Scientist: The target is a tetratricopeptide repeat protein from Pseudomonadota.
Target sequence: MALSRLQLDRGDANGAIETLQGSAAGAQNSPDYLAFYAALLQRQSRHREAAEQYQAALRLAPQSGVWLMGMGISLQALGRNGEAQEAFRRARASNSLSAELQAFVDQRLRQLQ
Starting binder, an 86-residue minibinder: QPEPFDFTDEEREVLIKALEKAGSGEPVDEHTRRKLRSILENLEAALAEVEAHHHHHHHDDDDEEALEEEVELLIFISIIRRALEQ

Computed backbone of the complex, before any changes:
């Protein structure tokens, strides 16, 4: 905030805008925003990007079992099998999945050995 | 076999903008909230179709695709519900 004021005083409007946008980055760092964007990317088969956005969302809200399943699906599609296993194990450990989703996770873990 | 759910370009834009506002603490206007409720109803109908077609299957690939779609629908539904609670 003080840096943004100094930038304006020096006539650096672009720097001030970027600093203010950084201060308001909480809107774009909302876990729901990030997870929604991840799911959209996933539906477009943009799995690398989806996994990155799920990971960012899960750093902010680490116990979402369904988001962990989403990340695991994209990681498995990328052939990043160790990371997919870890995501699915975390999803199972969350104790927040329905019986149907828990069975899906167990099946994916069997596929991944 | 149910048709896979997809957002229109307009629906995607409405959703992204609404979530940006919700994440920043800005109120979402009533016009946008009506669009979100309409989208939510469509998602809930799509989920019900996926769940209704969950059945004995001779083909594992069909079951996995349906379950992947269910995961995606649940993610969308939960996020939109939270946005509407604000």
């Amino acid at each position: 905030m003080a840096l943004s004021r100094l930038q304006l005083d020096r006539g650096d409007a672009n720097g001030a805008i970027e600093t203010l946008q950084g201060s308001a980055a909480g809107a774009q760092n909302s876990p729901d925003y990030l997870a929604f964007y991840a799911a959209l990317l996933q539906r477009q088969s943009r799995h690398r990007e989806a996994a990155e956005q799920y990971q960012a969302a899960l750093r902010l809200a680490p116990q979402s079992g369904v988001w962990l399943m989403g990340m695991g699906i994209s990681l498995q599609a990328l052939g990043r099998n160790g990371e997919a296993q870890e995501a699915f194990r975390r999803a199972r450990a969350s104790n927040s999945l329905s019986a149907e989703l828990q069975a899906f996770v167990d099946q994916r873990l069997r596929q991944l050995q | 076999q149910p048709e896979p759910f997809d957002f229109t370009d307009e629906e995607r834009e409405v959703l992204i903008k609404a979530l940006e506002k919700a994440g920043s603490g800005e109120p979402v206007d009533e016009h946008t909230r009506r669009k979100l409720r309409s989208i939510l109803e469509n998602l809930e109908a799509a989920l019900a179709e996926v769940e209704a077609h969950h059945h004995h299957h001779h083909h594992d690939d069909d079951d996995e695709e349906a379950l992947e779609e269910e995961v995606e629908l649940l993610i969308f539904i939960s996020i939109i519900r939270r946005a509407l609670e604000q």
Structures and outcomes here are all computed, not measured, so every statement about binding is a prediction.

Scientist: Candidate 1 changes aspartate 6 to glutamine in the binder's first loop and valine 71 to tyrosine in helix 3. How does it compare with the baseline, which is the starting design?

Colleague: The modelled interface deteriorates sharply, so the baseline stays. The binder's Val71 packs against the target's Met69 and Ile73; Tyr71 keeps Ile73, loses Met69 and picks up Phe104. Gln6 gives up a loose approach to the target's Arg43 and settles on Leu8. The whole pose shifts, perhaps because tyrosine is much bulkier than valine, though the pair can't be separated.

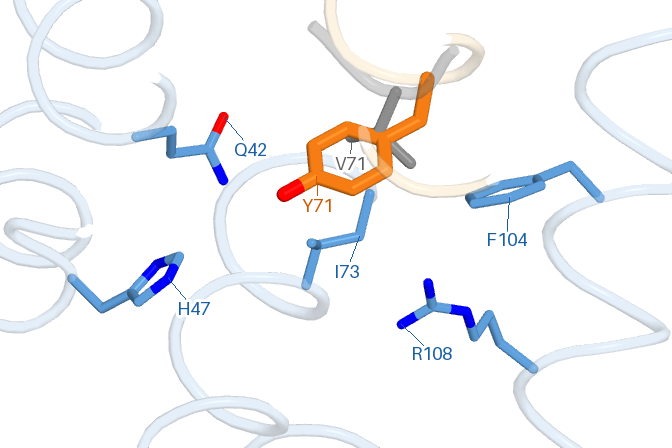
Valine 71 to tyrosine, with the old side chain in gray, the new one in orange and the target's Gln42, His47, Ile73, Phe104 and Arg108 in blue. The close-ups each come from a single predicted structure, whose polar contacts are dashed; the text follows the consensus of the predictions, so the two can differ.

Scientist: Candidate 2 has four substitutions: phenylalanine 5 to leucine in the loop, glutamate 20 to lysine in helix 1, and leucine 67 to arginine and phenylalanine 76 to leucine in helix 3.

Colleague: Predicted affinity falls steeply, and none of them is kept. Phe76 covers the target's Phe36, Ala39, Leu40 and Arg43, whereas Leu76 reaches only Phe36. Position 5 loses its backbone hydrogen bond to Arg43. Lys20 gains a hydrogen bond to the target's Ser23, and Arg67 gains one to the backbone of Glu100, but these don't rescue the design. A plausible factor is that leucine is smaller than phenylalanine and covers less of the target at position 76.

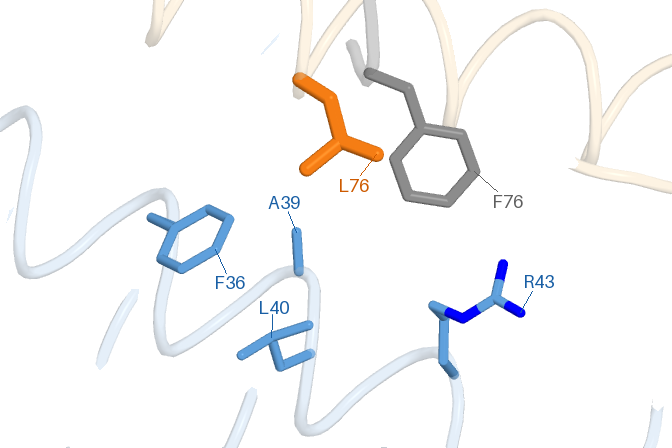
Phenylalanine 76 to leucine, beside the target's Phe36, Ala39, Leu40 and Arg43.

Scientist: Candidate 3 pairs phenylalanine 7 to tyrosine in the loop with leucine 67 to phenylalanine in helix 3.

Colleague: It is expected to hurt binding badly, so the baseline is unchanged. Phe7 sits on the target's Phe36 and Leu40; Tyr7 leaves both and only grazes Leu8. Phe67 trades Glu100 for Met69 and Leu101 while holding Phe104. Tyrosine's added polarity may suit the greasy spot at position 7 poorly, but the shifted pose blurs the cause.

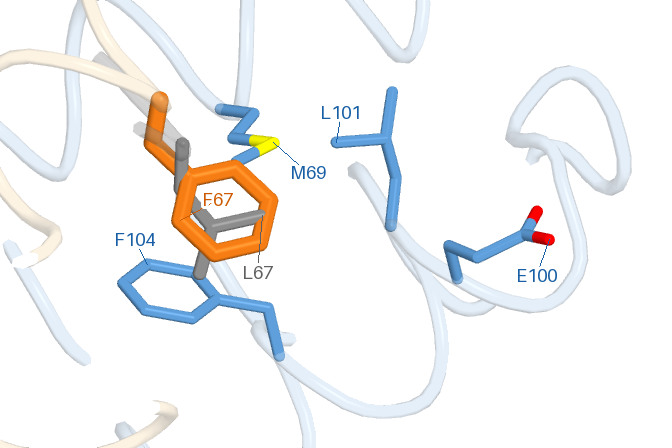
Leucine 67 to phenylalanine, with the target's Met69, Glu100, Leu101 and Phe104.

Scientist: Candidate 4 changes glycine 23 to isoleucine at the end of helix 1 and isoleucine 79 to valine in helix 3.

Colleague: This one is predicted to be harmful, and neither substitution is adopted. Ile23 does find contacts, on the target's Ser23 and Tyr33, where glycine has none of substance. Val79 keeps Asp32 and Phe36 but drops Ala35, and the binder's Phe7 comes away from Phe36. The pose moves, and the contacts don't show which change is to blame.

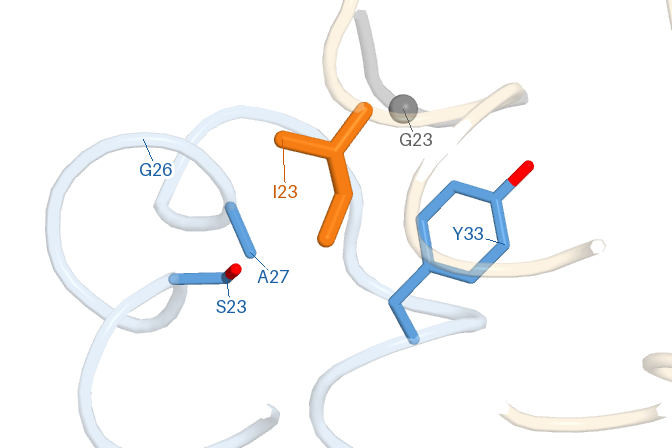
Glycine 23 to isoleucine, near the target's Ser23, Gly26, Ala27 and Tyr33.

Scientist: Candidate 5 carries glycine 23 to tryptophan, histidine 54 to isoleucine in helix 2, and isoleucine 75 to leucine and isoleucine 79 to histidine, both in helix 3.

Colleague: The set is predicted to destabilize the complex strongly, and the baseline stands. Trp23 packs on the target's Gly26 and Ser30. Leu75, however, keeps Val66 and loses Tyr54 and Trp67, while His79 swaps Asp32 for Trp67 and still touches Ala35 and Phe36. Elsewhere, the binder's Glu64 loses its salt bridge with Arg108. Histidine is more polar than isoleucine, which may count against it beside Ala35 and Phe36.

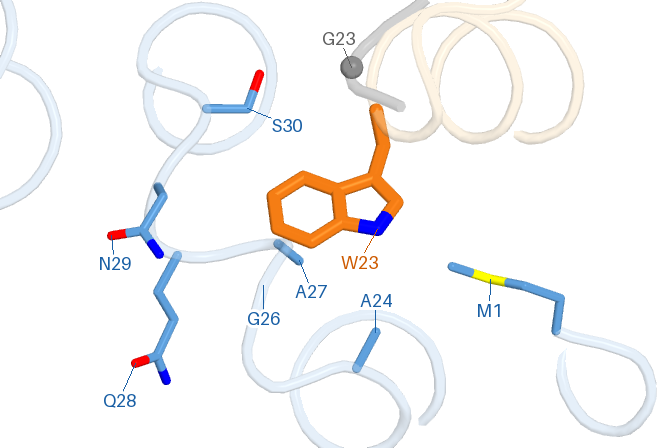
Glycine 23 to tryptophan, with the target's Met1, Ala24, Gly26, Ala27, Gln28, Asn29 and Ser30.

Scientist: Candidate 6 combines leucine 19 to phenylalanine in helix 1 with glutamate 72 to glutamine in helix 3.

Colleague: Predicted affinity decreases, so both are dropped. Phe19 rests on the same target residues as Leu19, namely Tyr33 and Phe36. Gln72 exchanges a salt bridge with Arg43 for hydrogen bonds to Gln42 and Arg43, and still packs on Arg43. These contacts don't clearly explain the loss.

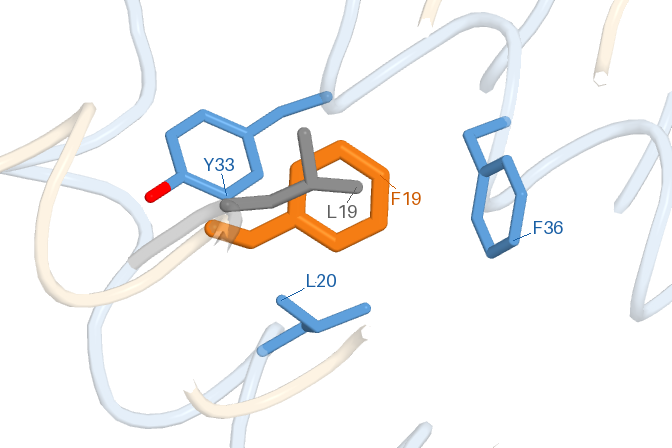
Leucine 19 to phenylalanine, with the target's Leu20, Tyr33 and Phe36.

Scientist: Candidate 7 brings glutamate 20 to lysine, glycine 23 to isoleucine, histidine 54 to arginine and isoleucine 75 to valine.

Colleague: The modelled interface deteriorates again, and the starting design remains the baseline. There are gains: Ile23 packs on the target's Ala27, Ser30 and Tyr33, and Arg54 forms a salt bridge with Glu100, as opposite charges should. Against that, Lys20 loses firm packing on Tyr33, and Val75 gives up Tyr54 for Ala39 while keeping Val66 and Trp67. Nothing here isolates the harmful change.

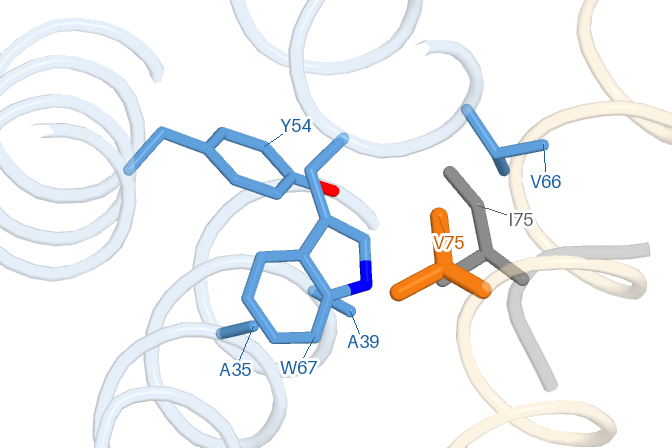
Isoleucine 75 to valine, with the target's Ala35, Ala39, Tyr54, Val66 and Trp67.

Scientist: Candidate 8 makes two substitutions in helix 1: arginine 12 to leucine and glutamate 20 to arginine.

Colleague: Predicted affinity increases, and both are carried forward in a new baseline. Arg12 packs on the target's Leu40; Leu12 moves to Ala16, where an uncharged side chain is plausibly more at home. Arg20 keeps Tyr33 and adds a hydrogen bond to Ser23. The binder's Asp6 also gains a salt bridge with Arg43. The two substitutions come together, so the credit is shared.

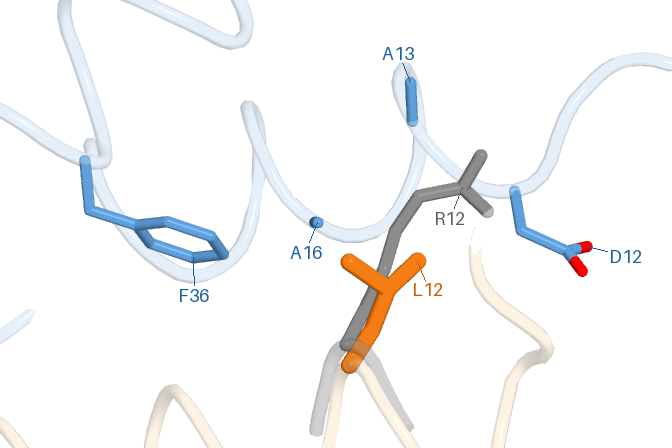
Arginine 12 to leucine, with the target's Asp12, Ala13, Ala16 and Phe36.

Scientist: On that new baseline, candidate 9 tries leucine 67 to phenylalanine and isoleucine 79 to valine.

Colleague: It is predicted to be harmless but no real gain, so the baseline is kept. Phe67 packs on the target's Glu100 and Phe104 just as Leu67 does. Val79 holds Asp32 but loses Ala35, Phe36 and Trp67, plausibly because it is smaller. The binder's Phe7 regains Leu40 and Ile75 gains Ala35 and Ala39, while Asp6 loses its salt bridge with Arg43. Gains and losses may roughly cancel.

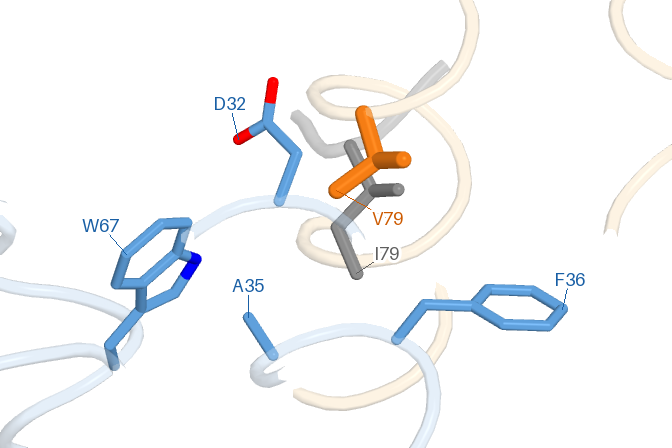
Isoleucine 79 to valine, with the target's Asp32, Ala35, Phe36 and Trp67.

Scientist: Candidate 10 has leucine 12 to phenylalanine, leucine 19 to asparagine, glutamate 68 to lysine and isoleucine 75 to valine.

Colleague: The complex is predicted to be strongly destabilized, and all four are rejected. Asn19 keeps the target's Tyr33 but loses Asp32 and Phe36. Lys68 has no steady contact, where Glu68 packs on Ile73 and Phe104 and bridges to Arg108; lysine shares arginine's positive charge, a likely part of the problem. Val75 retreats to Ala35 and Ala39, and Phe12 stays on Ala16.

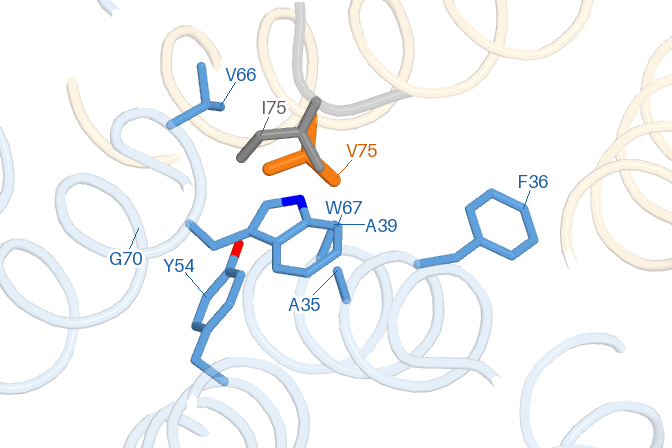
Isoleucine 75 to valine, with the target's Ala35, Phe36, Ala39, Tyr54, Val66, Trp67 and Gly70.

Scientist: Candidate 11 changes phenylalanine 7 to asparagine, glutamate 64 to leucine, leucine 67 to isoleucine and phenylalanine 76 to valine.

Colleague: This is expected to hurt, and the baseline holds. Glu64 bonds to the target's Gln107, Gln111 and Arg108; Leu64 packs on Ile73 and Phe104 instead, and cannot answer Arg108's charge. Asn7 leaves Phe36, and Val76 keeps Phe36 alone of Phe76's four partners. Ile67 still packs on Phe104, with Leu101 replacing Glu100. The damage can't be assigned to one position.

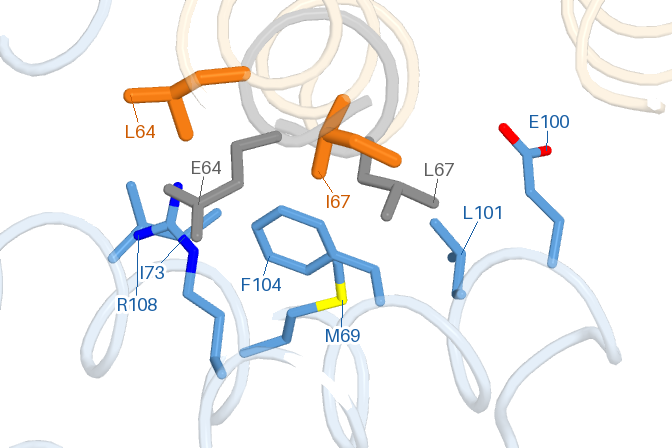
Glutamate 64 to leucine and leucine 67 to isoleucine, with the target's Met69, Ile73, Glu100, Leu101, Phe104 and Arg108.

Scientist: Candidate 12 sets aspartate 6 to glutamate, glycine 23 to isoleucine, glutamate 72 to glutamine and isoleucine 75 to threonine.

Colleague: The modelled interface improves, and all four join the baseline. Ile23 packs on the target's Gly26, Ala27, Ser30 and Tyr33, adding hydrophobic surface that glycine lacks, which may help. Gln72 hydrogen-bonds to Gln42 and Arg43. Thr75 gives up Tyr54 and Val66, keeps Trp67 and gains Ala35. Glu6 loses Asp6's salt bridge with Arg43, but the binder's Glu69 now makes one. No single substitution can be credited.

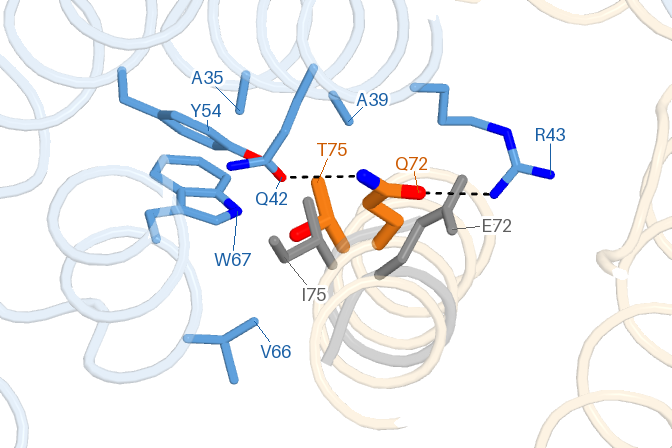
Isoleucine 75 to threonine and glutamate 72 to glutamine, with the target's Ala35, Ala39, Gln42, Arg43, Tyr54, Val66 and Trp67.

Scientist: Candidate 13 alters helix 1 of this baseline: aspartate 9 to serine and arginine 20 to leucine.

Colleague: Predicted affinity drops, so neither is retained. Asp9 packs on the target's Leu8, and Ser9 only skims Gly11 and Asp12. Arg20's side chain hydrogen-bonds to the backbone of Thr19, something leucine's cannot do, which may contribute. Glu69 also loses its salt bridge with Arg43.

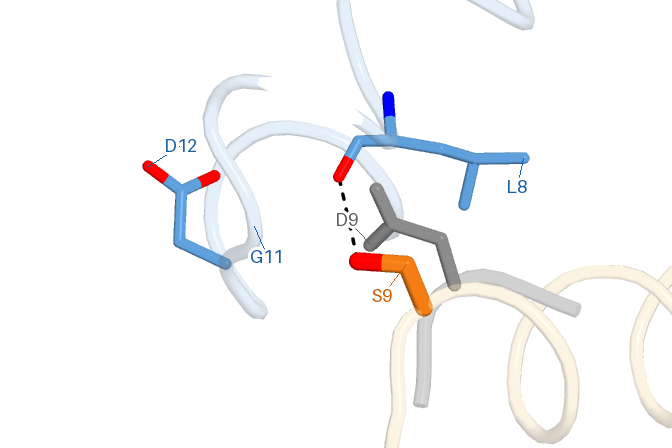
Aspartate 9 to serine, with the target's Leu8, Gly11 and Asp12.

Scientist: Candidate 14 stays in the loop, with phenylalanine 7 to tyrosine and threonine 8 to histidine.

Colleague: It is predicted to be harmful, and the baseline is untouched. Phe7 is only loosely placed near the target's Gly11, Phe36 and Leu40 here, and Tyr7 has no steady contact at all. His8 packs on Gln7. As the pose shifts, Arg43 loses both the backbone hydrogen bond from Phe5 and the salt bridge from Glu69, which may matter more than the changed side chains.

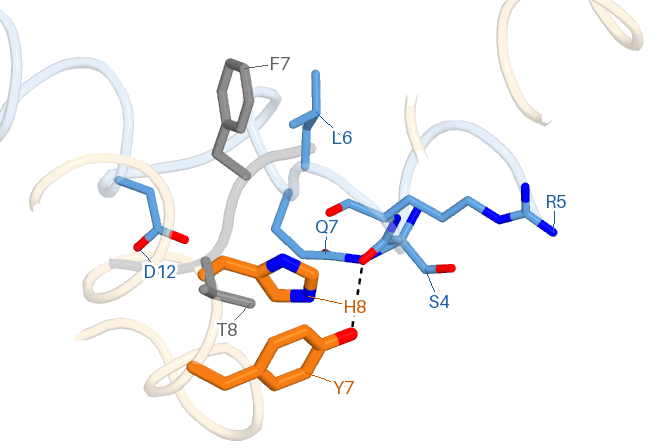
Phenylalanine 7 to tyrosine and threonine 8 to histidine, with the target's Ser4, Arg5, Leu6, Gln7 and Asp12.

Scientist: Candidate 15 swaps phenylalanine 5 to tryptophan and leucine 19 to isoleucine.

Colleague: Predicted affinity falls a long way, and both are discarded. Trp5 keeps the backbone hydrogen bond to the target's Arg43 and even packs on it. Ile19 holds Tyr33 and Phe36 but loses Asp32. Farther off, Glu64 loses its salt bridge with Arg108, and His54 its packing on Glu100. The contacts only partly account for so large a drop.

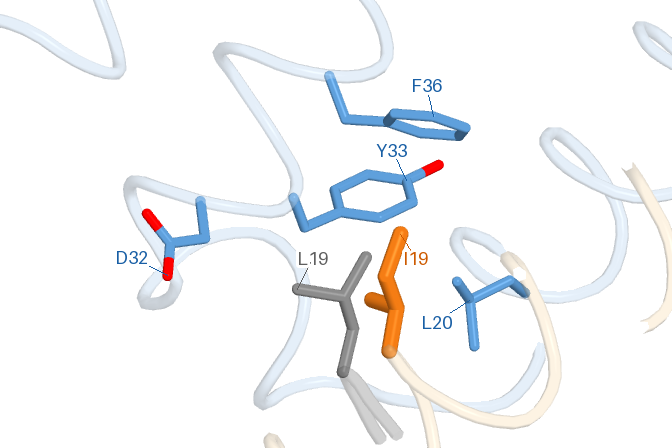
Leucine 19 to isoleucine, with the target's Leu20, Asp32, Tyr33 and Phe36.

Scientist: Candidate 16 changes glutamate 69 to leucine and arginine 82 to tyrosine, both in helix 3.

Colleague: The complex is predicted to be much less stable, so the baseline survives. Glu69 bridges to the target's Arg43, and Leu69 merely brushes it. Arg82 packs on Asp32 and forms a salt bridge with it; Tyr82 keeps only the packing. Both replacements are uncharged, and losing two charge pairs together is a reasonable explanation.

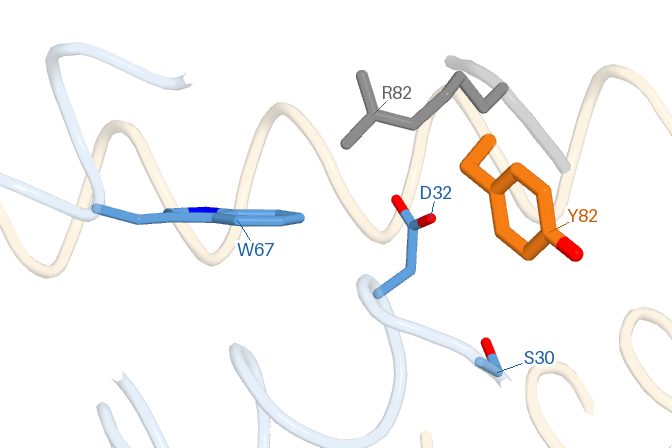
Arginine 82 to tyrosine, with the target's Ser30, Asp32 and Trp67.

Scientist: Candidate 17 has proline 4 to leucine in the loop and glutamate 51 to lysine in helix 2.

Colleague: Little changes in the prediction, and the baseline is kept. Leu4 lies as loosely by the target's Arg43 as Pro4 does. Glu51 sits near Glu100, with like charges facing each other, and Lys51 turns that into a salt bridge. The chemistry is sensible, yet it brings no clear predicted benefit.

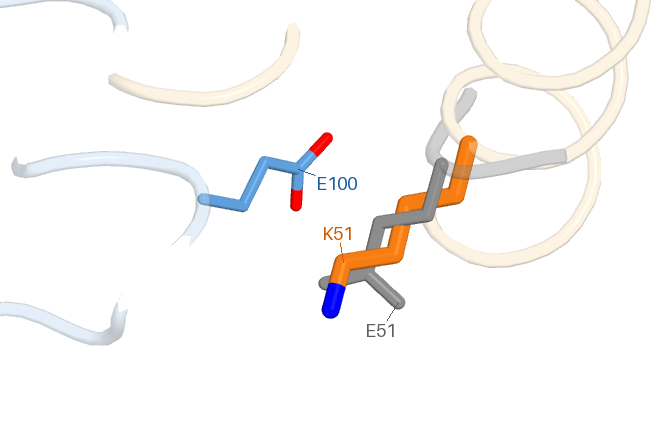
Glutamate 51 to lysine, with the target's Glu100.

Scientist: Candidate 18 combines phenylalanine 7 to glutamine, isoleucine 23 to serine, leucine 67 to tyrosine and valine 71 to isoleucine.

Colleague: The modelled interface deteriorates severely, and nothing is carried forward. Ser23 loses firm packing on the target's Gly26, Ala27, Ser30 and Tyr33, as might be expected of a smaller, more polar side chain. Tyr67 keeps Phe104 but trades Met69 and Ile73 for Leu101. Ile71 holds Met69, and Gln7 touches nothing steadily. The contacts from Phe5 and Glu69 to Arg43 vanish too.

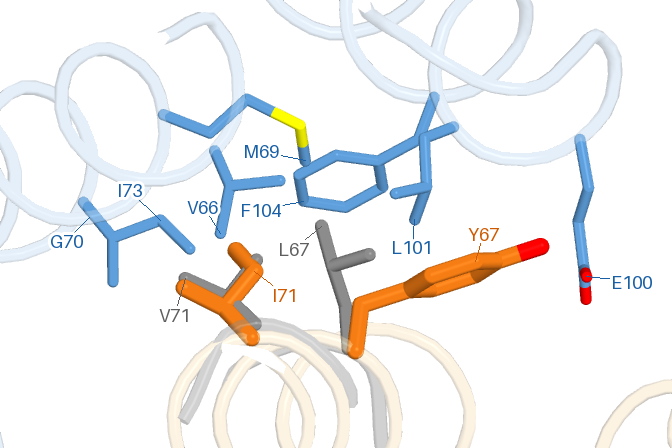
Leucine 67 to tyrosine and valine 71 to isoleucine, with the target's Val66, Met69, Gly70, Ile73, Glu100, Leu101 and Phe104.

Scientist: Which design comes out on top overall?

Colleague: Candidate 12, which is predicted to bind better than the start. It carries Glu6, Leu12, Arg20, Ile23, Gln72 and Thr75.
Final binder: QPEPFEFTDEELEVLIKALRKAISGEPVDEHTRRKLRSILENLEAALAEVEAHHHHHHHDDDDEEALEEEVQLLTFISIIRRALEQ

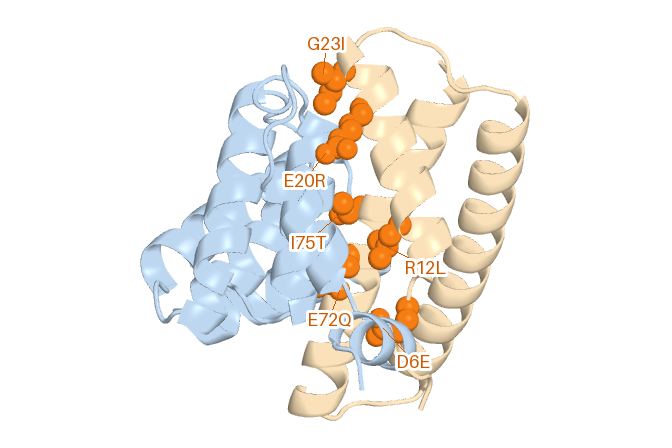
The whole final complex, with the target in pale blue, the binder in pale orange and the side chains that differ from the start as orange spheres.

Scientist: What does this target want from a binder?

Colleague: The predictions favor a hydrophobic core flanked by matched charges. In helix 1, that means leucine at 12 and 19, isoleucine at 23, and arginine at 20, where lysine and leucine appear only in losing sets. In helix 3, Phe76 covers the target's Phe36, Ala39, Leu40 and Arg43, and both smaller replacements sit in losing sets. Leu67, Val71 and Ile79 are best left alone, though phenylalanine at 67 with valine at 79 is once neutral. Threonine suits position 75 in the best design, while valine and leucine there come only with losses.

For charge, keep Glu64 toward Arg108, Glu69 and Gln72 toward Arg43, and Arg82 toward Asp32. Keep Phe5 and Phe7 in the loop as well. Avoid polar side chains at 19 and 23, and avoid removing charges that have a partner. Most of these substitutions were tried in groups, so each lesson is a lead, not a proven rule.